Mutations in a nanobody against a GIY-YIG domain-containing protein

The target was a GIY-YIG domain-containing protein from Pseudomonadota.

Target sequence: MTKPWYLYLIECTDGSIYTGITVDVAARYLSHCQGRGARYTRAHPPRQLLGYECHPDRSSASRAEYRIKQLSPPAKRKYALNLTQTFESEVAASSESGEPCQP

Starting nanobody, numbered sequentially rather than by an antibody scheme: QVQLVESGGGLVQAGGSLRLSCAASGSISRIRTAGWYRQAPGKQRELVAAINARRLSVYADSVKGRFTISRGNAKNTVYLQMNSLSVEDTAVYYCAANVTRLGVLVVYPENYAYWGQGTQVTVSS

This is the structural model for those sequences.
């Protein structure tokens, strides 16, 4: 079976939100930070990775990406903050088990 | 306040290994996202590796495959295992961390709230 795909959202220094998909969130985020990621994030430098979500395959991640890109800027930010809060809740549980999508 | 303390630096022969440790202390000293940075004389501080609370990690190209960032079982300690060291790895190594919720991974040094004082790593030929 294939590796999972991730939808991820980056807050840029100008307050905008970049949405993308990848198989490797950390590597892709670093590429964005180094100016090798996308035309948009070269013009709008990343500030922080707001969140990411796991999908079973590329098709699932792509459908989610399309849906998220249709959102208004405020709705996109609300979606990203919810991902951040979910991440924090899972980390606060202190259990190593319970990660829904691991490499 | 949170204090970060690095340890494990020193002098090592080329080809050797070192393990750096970074411990956070203070009232609530849970590291959320952390990174190792290094600065050689006359150069800018550069990313070595970063890791988040779920152990997602990223590495600078110059250290990939040789260095490993990891977290201890306690959520207030971060490590950097450095293998196959060369003279070009000589630098002061700094630990950086955020302990409050912000984003889920940070790699730019200006976006870290806490920094250690640094530990010297010197690789001799």
């Amino acid at each position: 079976m294939t590796k999972p795909w991730y939808l991820y959202l980056i807050e840029c220094t100008d307050g905008s939100i970049y949405t993308g998909i990848t198989v490797d969130v950390a590597a892709r985020y670093l590429s964005h930070c180094q100016g090798r990621g996308a035309r948009y994030t070269r013009a709008h430098p990343p500030r922080q990775l707001l969140g990411y979500e796991c999908h079973p395959d590329r098709s699932s991640a792509s459908r989610a990406e399309y849906r998220i890109k249709q959102l208004s800027p405020p709705a996109k930010r609300k979606y990203a903050l919810n991902l951040t809060q979910t991440f924090e809740s899972e980390v606060a549980a202190s259990s190593e088990s319970g990660e829904p999508c691991q490499p | 306040q949170v204090q970060l303390v690095e340890s494990g630096g020193g002098l090592v022969q080329a080809g050797g290994s070192l393990r750096l440790s970074c411990a956070a202390s203070g009232s609530i000293s849970r590291i959320r996202t952390a990174g190792w940075y290094r600065q050689a004389p006359g150069k800018q501080r550069e990313l070595v590796a970063a890791i988040n609370a779920r152990r997602l990690s990223v590495y600078a190209d110059s250290v990939k495959g040789r260095f490993t960032i990891s977290r201890g079982n306690a959520k207030n300690t971060v490590y950097l295992q450095m293998n196959s060291l060369s003279v070009e790895d000589t630098a002061v190594y700094y630990c950086a961390a955020n302990v409050t919720r912000l984003g889920v991974l940070v790699v730019y040094p200006e976006n870290y709230a806490y920094w250690g004082q640094g530990t010297q790593v010197t690789v001799s030929s």

All structures and binding outcomes described here were computed predictions, not measurements.

1. Gly103Asn/Val107Trp enlarged two residues in the binder's CDR3 loop. Gly103 had grazed target Gln48, Leu49 and Leu50, while Val107 had rested against target Tyr29 and Cys33. The mutations made predicted binding weaker. The variant had no reliable pose, so crowding at either position was only a possible cause. The starting design remained the parent sequence.

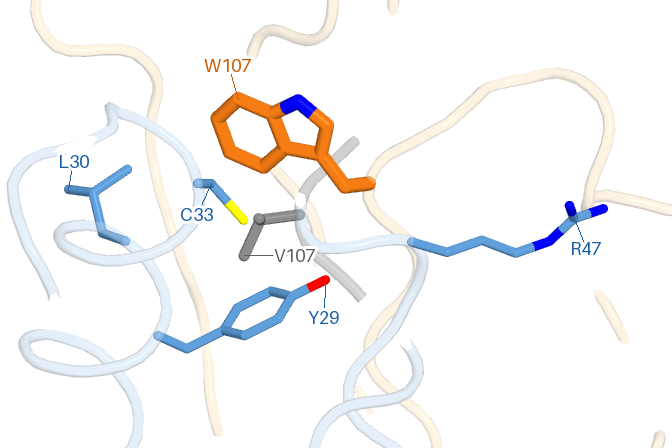
Val107Trp near target Tyr29, Leu30, Cys33 and Arg47, with the old side chain gray, the new one orange and target residues blue. Throughout, dashed lines are the polar contacts of just the one model drawn; the discussion ignores those that don't recur across predictions.

2. Ala53Met/Val58Phe added hydrophobic bulk to CDR2, where Ala53 had touched target Phe87 and Val91, and Val58 target Ala26 and Leu30. The modelled complex bound less tightly than that of the parent sequence. Its geometry was uncertain, but one or both of these helical surfaces may have lacked room for a larger partner.

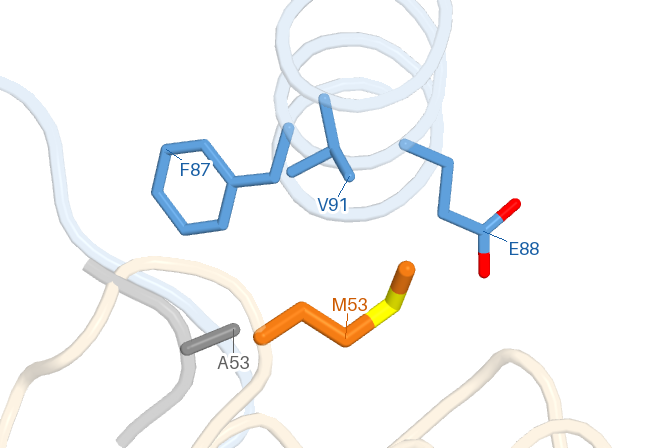
Ala53Met beside target Phe87, Glu88 and Val91.

3. Ser57Ala/Tyr108Arg changed both loops. Ser57 in CDR2 had only brushed target Ala26, while Tyr108 in CDR3 had lain against target Cys33 and Pro46 and hydrogen-bonded to the Cys33 backbone. In this variant, the predicted bond with the target was far stronger, and it became the parent sequence. Binder Ala57 remained peripheral. Arg108 kept both packing partners but hydrogen-bonded to the backbone of target Pro46 instead, suggesting that a long, flexible donor suited this target loop.

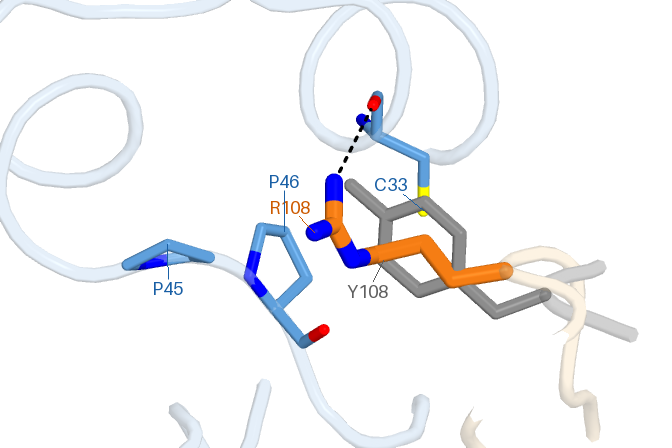
Tyr108Arg beside target Cys33, Pro45 and Pro46.

4. Ala53Leu/Arg54Tyr replaced two CDR2 residues that had leaned on target Phe87 and Val91, with Arg54 also forming a salt bridge to target Glu90. The pair amounted to a loss for predicted binding. Tyr54 kept the packing and hydrogen-bonded to target Glu88, but Leu53 found no lasting contact, and binder Val104 parted from target Gly51. Either the missing salt bridge or the lost packing could have been responsible.

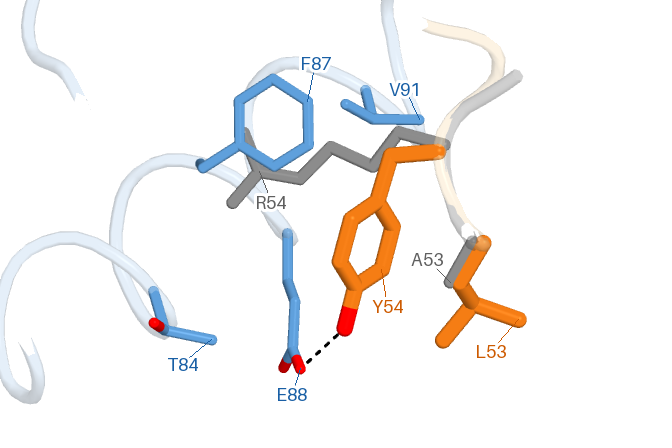
Ala53Leu/Arg54Tyr near target Phe87, Glu88 and Val91, with the old binder laid onto the new pose.

5. Val106Thr put a hydroxyl on a CDR3 residue that had lightly touched target Arg47 and Gln48. It made predicted binding essentially no different and was not kept. Thr106 hydrogen-bonded to the backbone of target Arg47 and settled against Gln48. Binder Arg32 gained packing with target Glu88, while binder Arg108 exchanged target Cys33 for Arg47. The new contacts may merely have repaid the cost of taking a hydroxyl out of water.

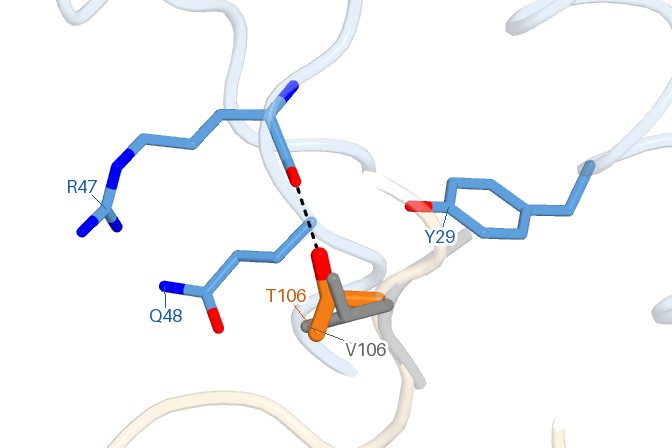
Val106Thr beside target Tyr29, Arg47 and Gln48.

6. Arg54Ser shortened the binder side chain that had lain across target Phe87 and Val91 and paired with Glu90. The resulting complex was predicted to bind less tightly than that of the parent sequence. Ser54 still met both hydrophobic residues, but the salt bridge was gone, and binder Ala53 and Val104 lost target Val91 and Gly51, respectively. Arginine's charge and reach probably helped to seat the loop.

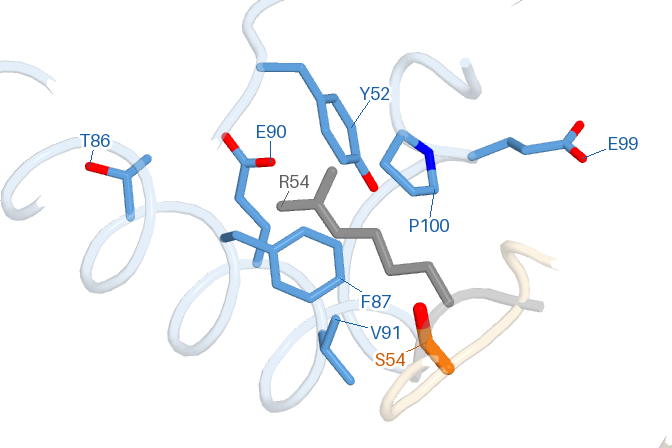
Arg54Ser near target Phe87, Glu90 and Val91.

7. Asn52Asp/Ala53Ser made CDR2 more polar. Asn52 had hydrogen-bonded to target Tyr52 and touched Phe87, and Ala53 had sat against target Phe87 and Val91. The variant's computed hold on the target was weaker than that of the parent sequence. Asp52 made no persistent contact, Ser53 only skimmed target Val91, and binder Val58 and Val104 lost target Leu30 and Gly51, respectively. This largely hydrophobic patch may have disfavored the charge, the hydroxyl or both.

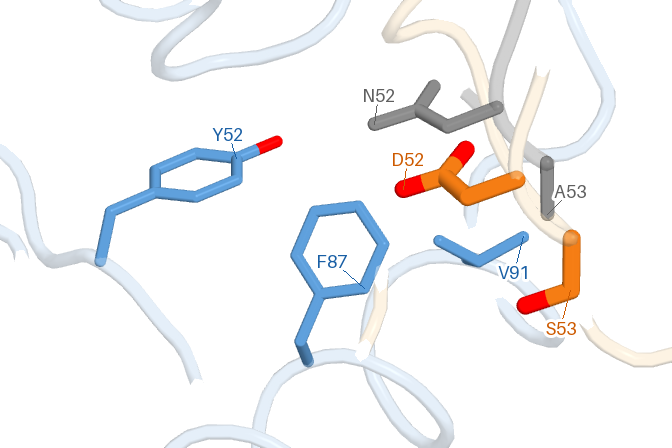
Asn52Asp/Ala53Ser beside target Tyr52, Phe87 and Val91.

8. Leu105Tyr/Arg108Ser altered two CDR3 contacts. Leu105 had nestled against target Tyr29 and Leu49, with a backbone-to-backbone hydrogen bond to the latter, and Arg108 had engaged target Cys33 and Pro46. The combination counted as a loss for predicted binding. Tyr105 preserved the leucine's contacts and added target Ala26, and binder framework residue Leu47 reached target Leu30. Ser108 barely reached target Cys33, making arginine's removal the likelier cause, although the mutations were not separated.

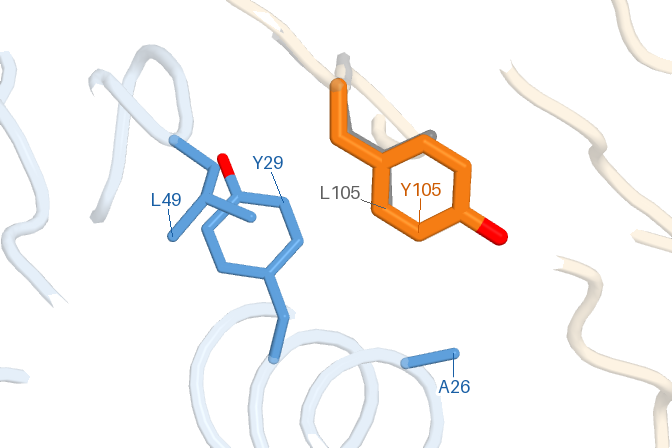
Leu105Tyr beside target Ala26, Tyr29 and Leu49.

9. Arg101Asn removed a CDR3 side chain that had rested on target Glu88 and formed a salt bridge with it. The mutation left predicted binding about the same and was not carried forward. Asn101 had no stable partner on the target. The salt bridge had apparently contributed little, as often happens when water competes for both charges.

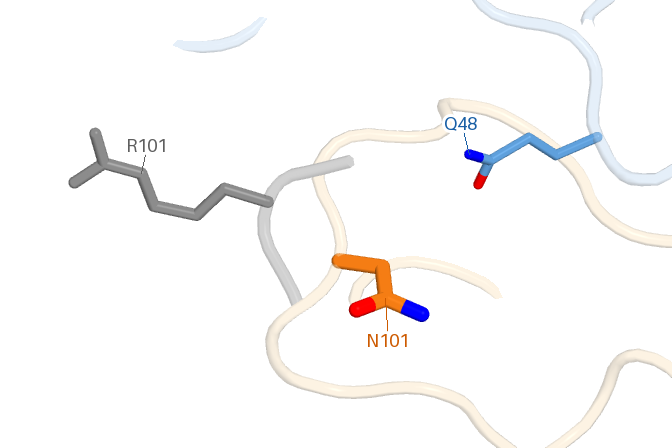
Arg101Asn near target Gln48, with the old binder laid onto the new pose.

10. Arg108Tyr restored the binder's original residue while retaining Ala57. Arg108 had touched target Cys33 and Pro46 and hydrogen-bonded to the Pro46 backbone. The modelled complex bound far less tightly than that of the parent sequence. Tyr108 kept the packing but moved the hydrogen bond back to target Cys33. This isolated reversal pointed to arginine as the source of the gain in trial 3.

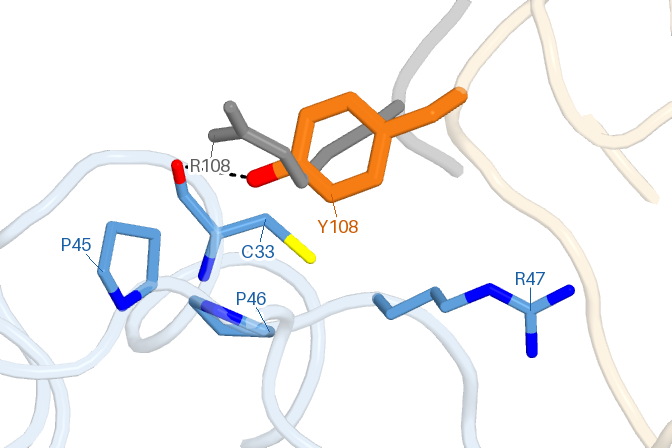
Arg108Tyr beside target Cys33, Pro45, Pro46 and Arg47.

11. Arg108Gly removed the same binder side chain from its place against target Cys33 and Pro46. In this variant, the predicted bond with the target was weaker than in the parent sequence. Gly108 held no lasting contact, although binder Arg32 gained packing with target Glu88. Glycine cost less than tyrosine had, suggesting that arginine contributed useful contacts and that the aromatic ring carried a penalty of its own.

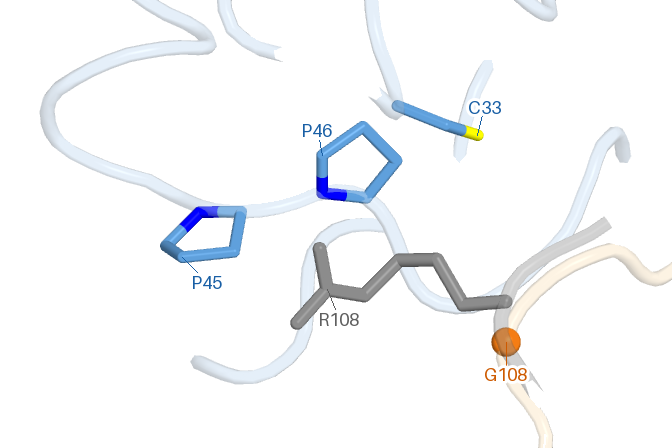
Arg108Gly near target Cys33, Pro45 and Pro46.

12. Leu105Ile/Val107Trp reshaped two CDR3 residues that had shared target Tyr29, with Leu105 also meeting target Leu49 and Val107 target Cys33. Together they were a large loss for predicted binding. No dependable pose emerged, as in the earlier trial containing Trp107. The bulky indole, isoleucine's branching next to the backbone, or both may have spoiled the fit.

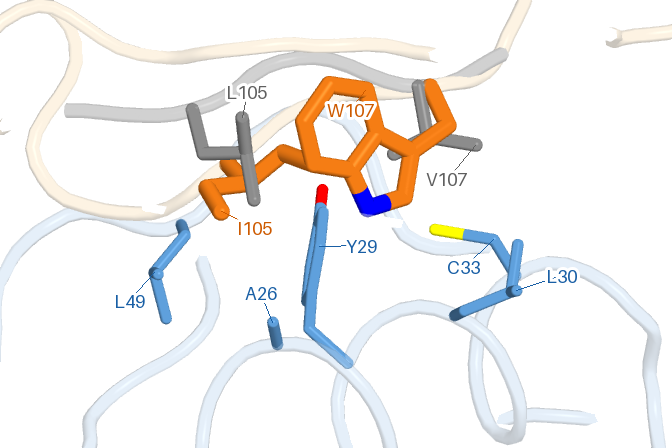
Leu105Ile/Val107Trp laid onto the earlier design's pose, near target Tyr29, Cys33 and Leu49.

13. Leu56Phe/Val58Gln replaced two aliphatic CDR2 residues. Leu56 had covered target Val25, Ala26 and Tyr52, and Val58 had met target Ala26 and Leu30. The mutations made predicted binding far weaker. The binder could not be placed with confidence. This nonpolar helix face plausibly preferred aliphatic groups to a rigid ring or a polar amide, but neither mutation could be blamed individually.

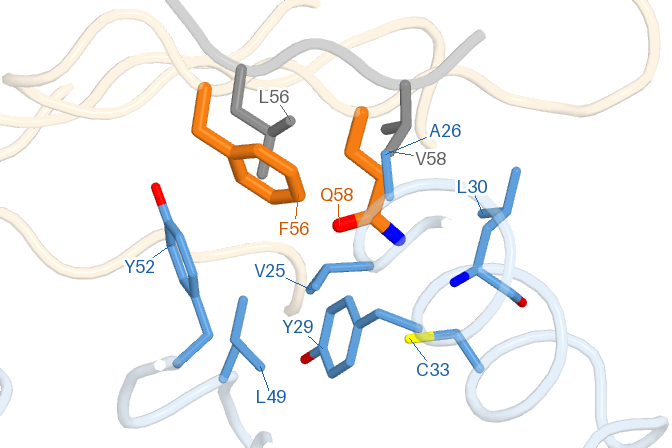
Leu56Phe/Val58Gln near target Val25, Ala26, Leu30 and Tyr52.

14. Leu105Gly deleted the binder side chain that had lain against target Tyr29 and Leu49. The complex was predicted to bind far less tightly than that of the parent sequence. No well-defined arrangement was found. Glycine could in principle still pair with the target backbone, so the loss probably reflected missing hydrophobic packing or a more mobile loop.

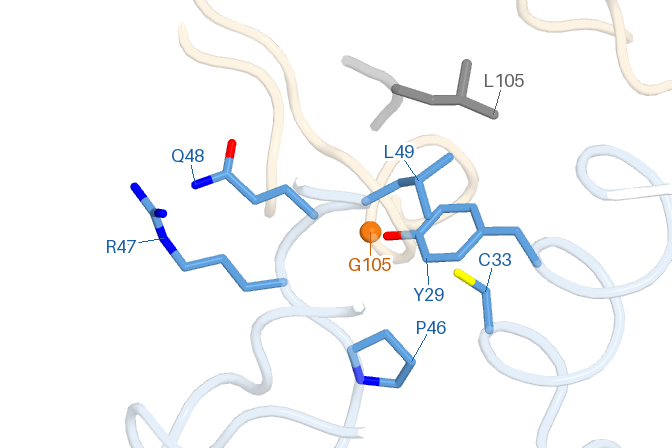
Leu105Gly laid onto the earlier design's pose, near target Tyr29, Gln48 and Leu49.

15. Arg55His/Leu105Ile changed a CDR2 arginine that had made no consistent target contact, along with the CDR3 leucine on target Tyr29 and Leu49. The variant's computed attachment to the target was far weaker than that of the parent sequence. Its pose was unresolved. Suspicion fell on the branching of Ile105, shared with trial 12, although an indirect effect of His55 on the binder could not be excluded.

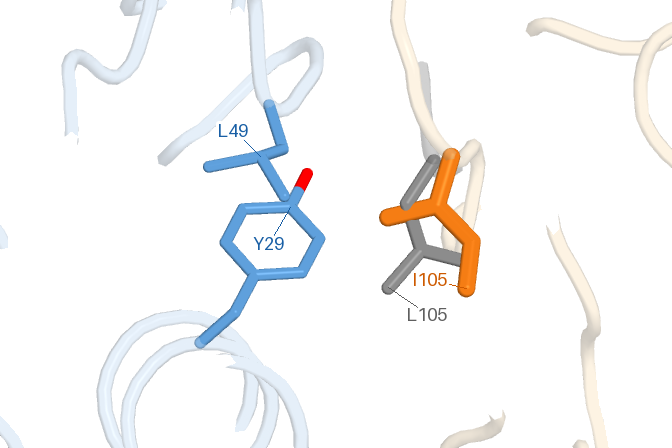
Leu105Ile beside target Tyr29 and Leu49.

16. Leu105Asp placed a carboxylate where the binder's leucine had met target Tyr29 and Leu49. It proved a large loss for predicted binding. There was no trustworthy pose to inspect. Aspartate branches at the same carbon as leucine, so the likely difficulty was burying a charge against nonpolar surfaces.

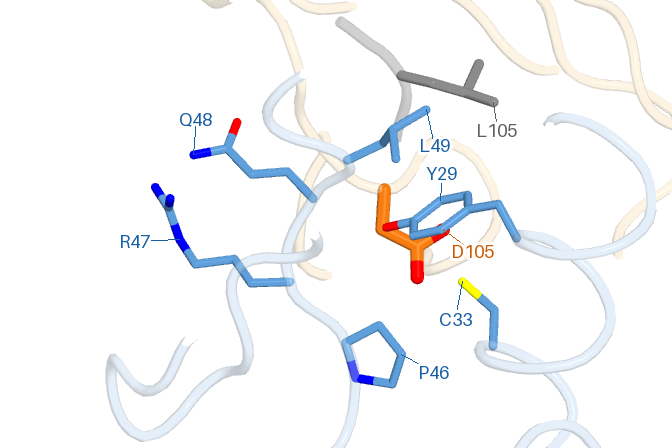
Leu105Asp laid onto the earlier design's pose, near target Tyr29, Gln48 and Leu49.

17. Arg54Glu reversed the charge of the CDR2 residue that had paired with target Glu90 and rested on Phe87 and Val91. It made predicted binding weaker. Glu54 retained only target Phe87. Binder Ala53 lost target Val91, and binder Val104 lost target Gly51 and Tyr52, although the backbone of binder Leu105 gained a hydrogen bond to target Tyr29. As with serine and tyrosine, the absent salt bridge was a likely factor, perhaps joined here by repulsion from the acidic helix.

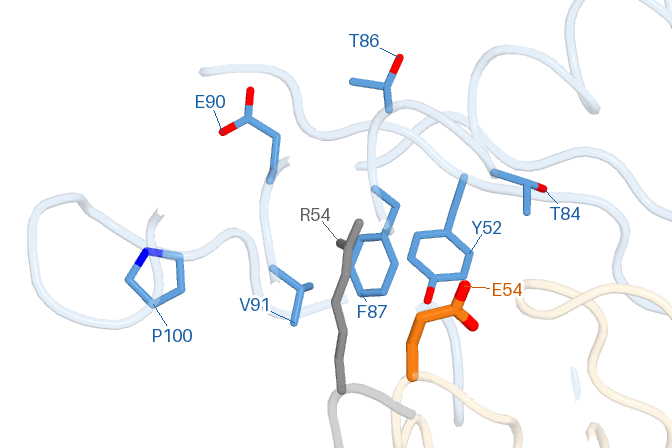
Arg54Glu near target Tyr52, Phe87, Glu90 and Val91.

18. Leu102Tyr introduced an aromatic ring at a CDR3 position that had only grazed target Gln48 and Thr84. The modelled complex bound more tightly than that of the parent sequence, and the mutation was kept. Tyr102 brushed the same residues and also target Leu81. Such faint contacts did not explain the improvement.

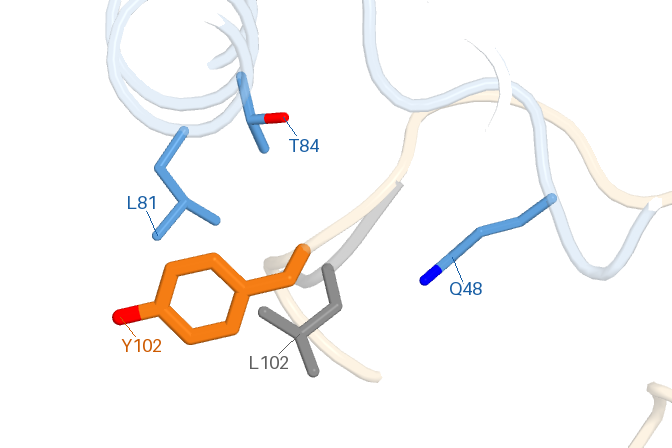
Leu102Tyr near target Gln48, Leu81 and Thr84.

The best design overall carried Ser57Ala/Leu102Tyr/Tyr108Arg. It had a confidently modelled interface and was predicted to bind far more strongly than the starting nanobody.

Final sequence: QVQLVESGGGLVQAGGSLRLSCAASGSISRIRTAGWYRQAPGKQRELVAAINARRLAVYADSVKGRFTISRGNAKNTVYLQMNSLSVEDTAVYYCAANVTRYGVLVVRPENYAYWGQGTQVTVSS

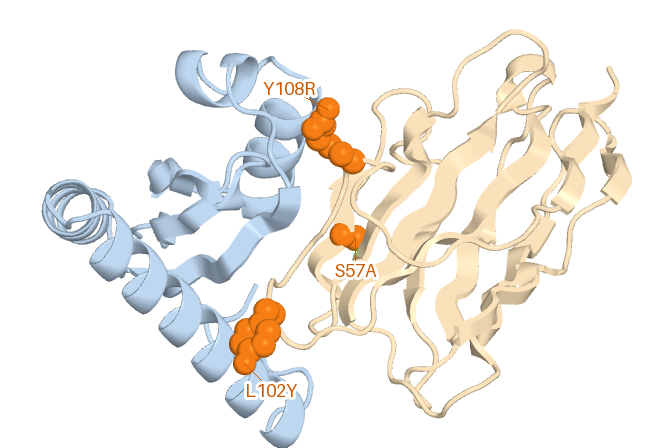
The whole final complex, with the target pale blue, the binder pale orange and side chains that differ from the start as orange spheres.

The predictions favored a binder whose CDR3 paired its backbone with target Leu49 through Val104 and Leu105, while Leu105 and Val107 covered target Tyr29. Arginine was the best residue tried at binder position 108, where it reached the backbone of target Pro46, and tyrosine was preferred to leucine at position 102. In CDR2, the favored arrangement had Asn52 bonded to target Tyr52, a small Ala53 against target Phe87 and Val91, a positive Arg54 opposite target Glu90, and aliphatic Leu56 and Val58 on the helix around target Ala26.

Binder positions 101 and 106 each tolerated the one mutation tried, without predicted benefit. The predictions argued against giving up arginine at 54 or 108, and strongly against glycine or aspartate at 105. On the less certain evidence of paired mutations, they also disfavored isoleucine at 105, tryptophan at 107, and extra bulk or polarity at the hydrophobic contacts of CDR2.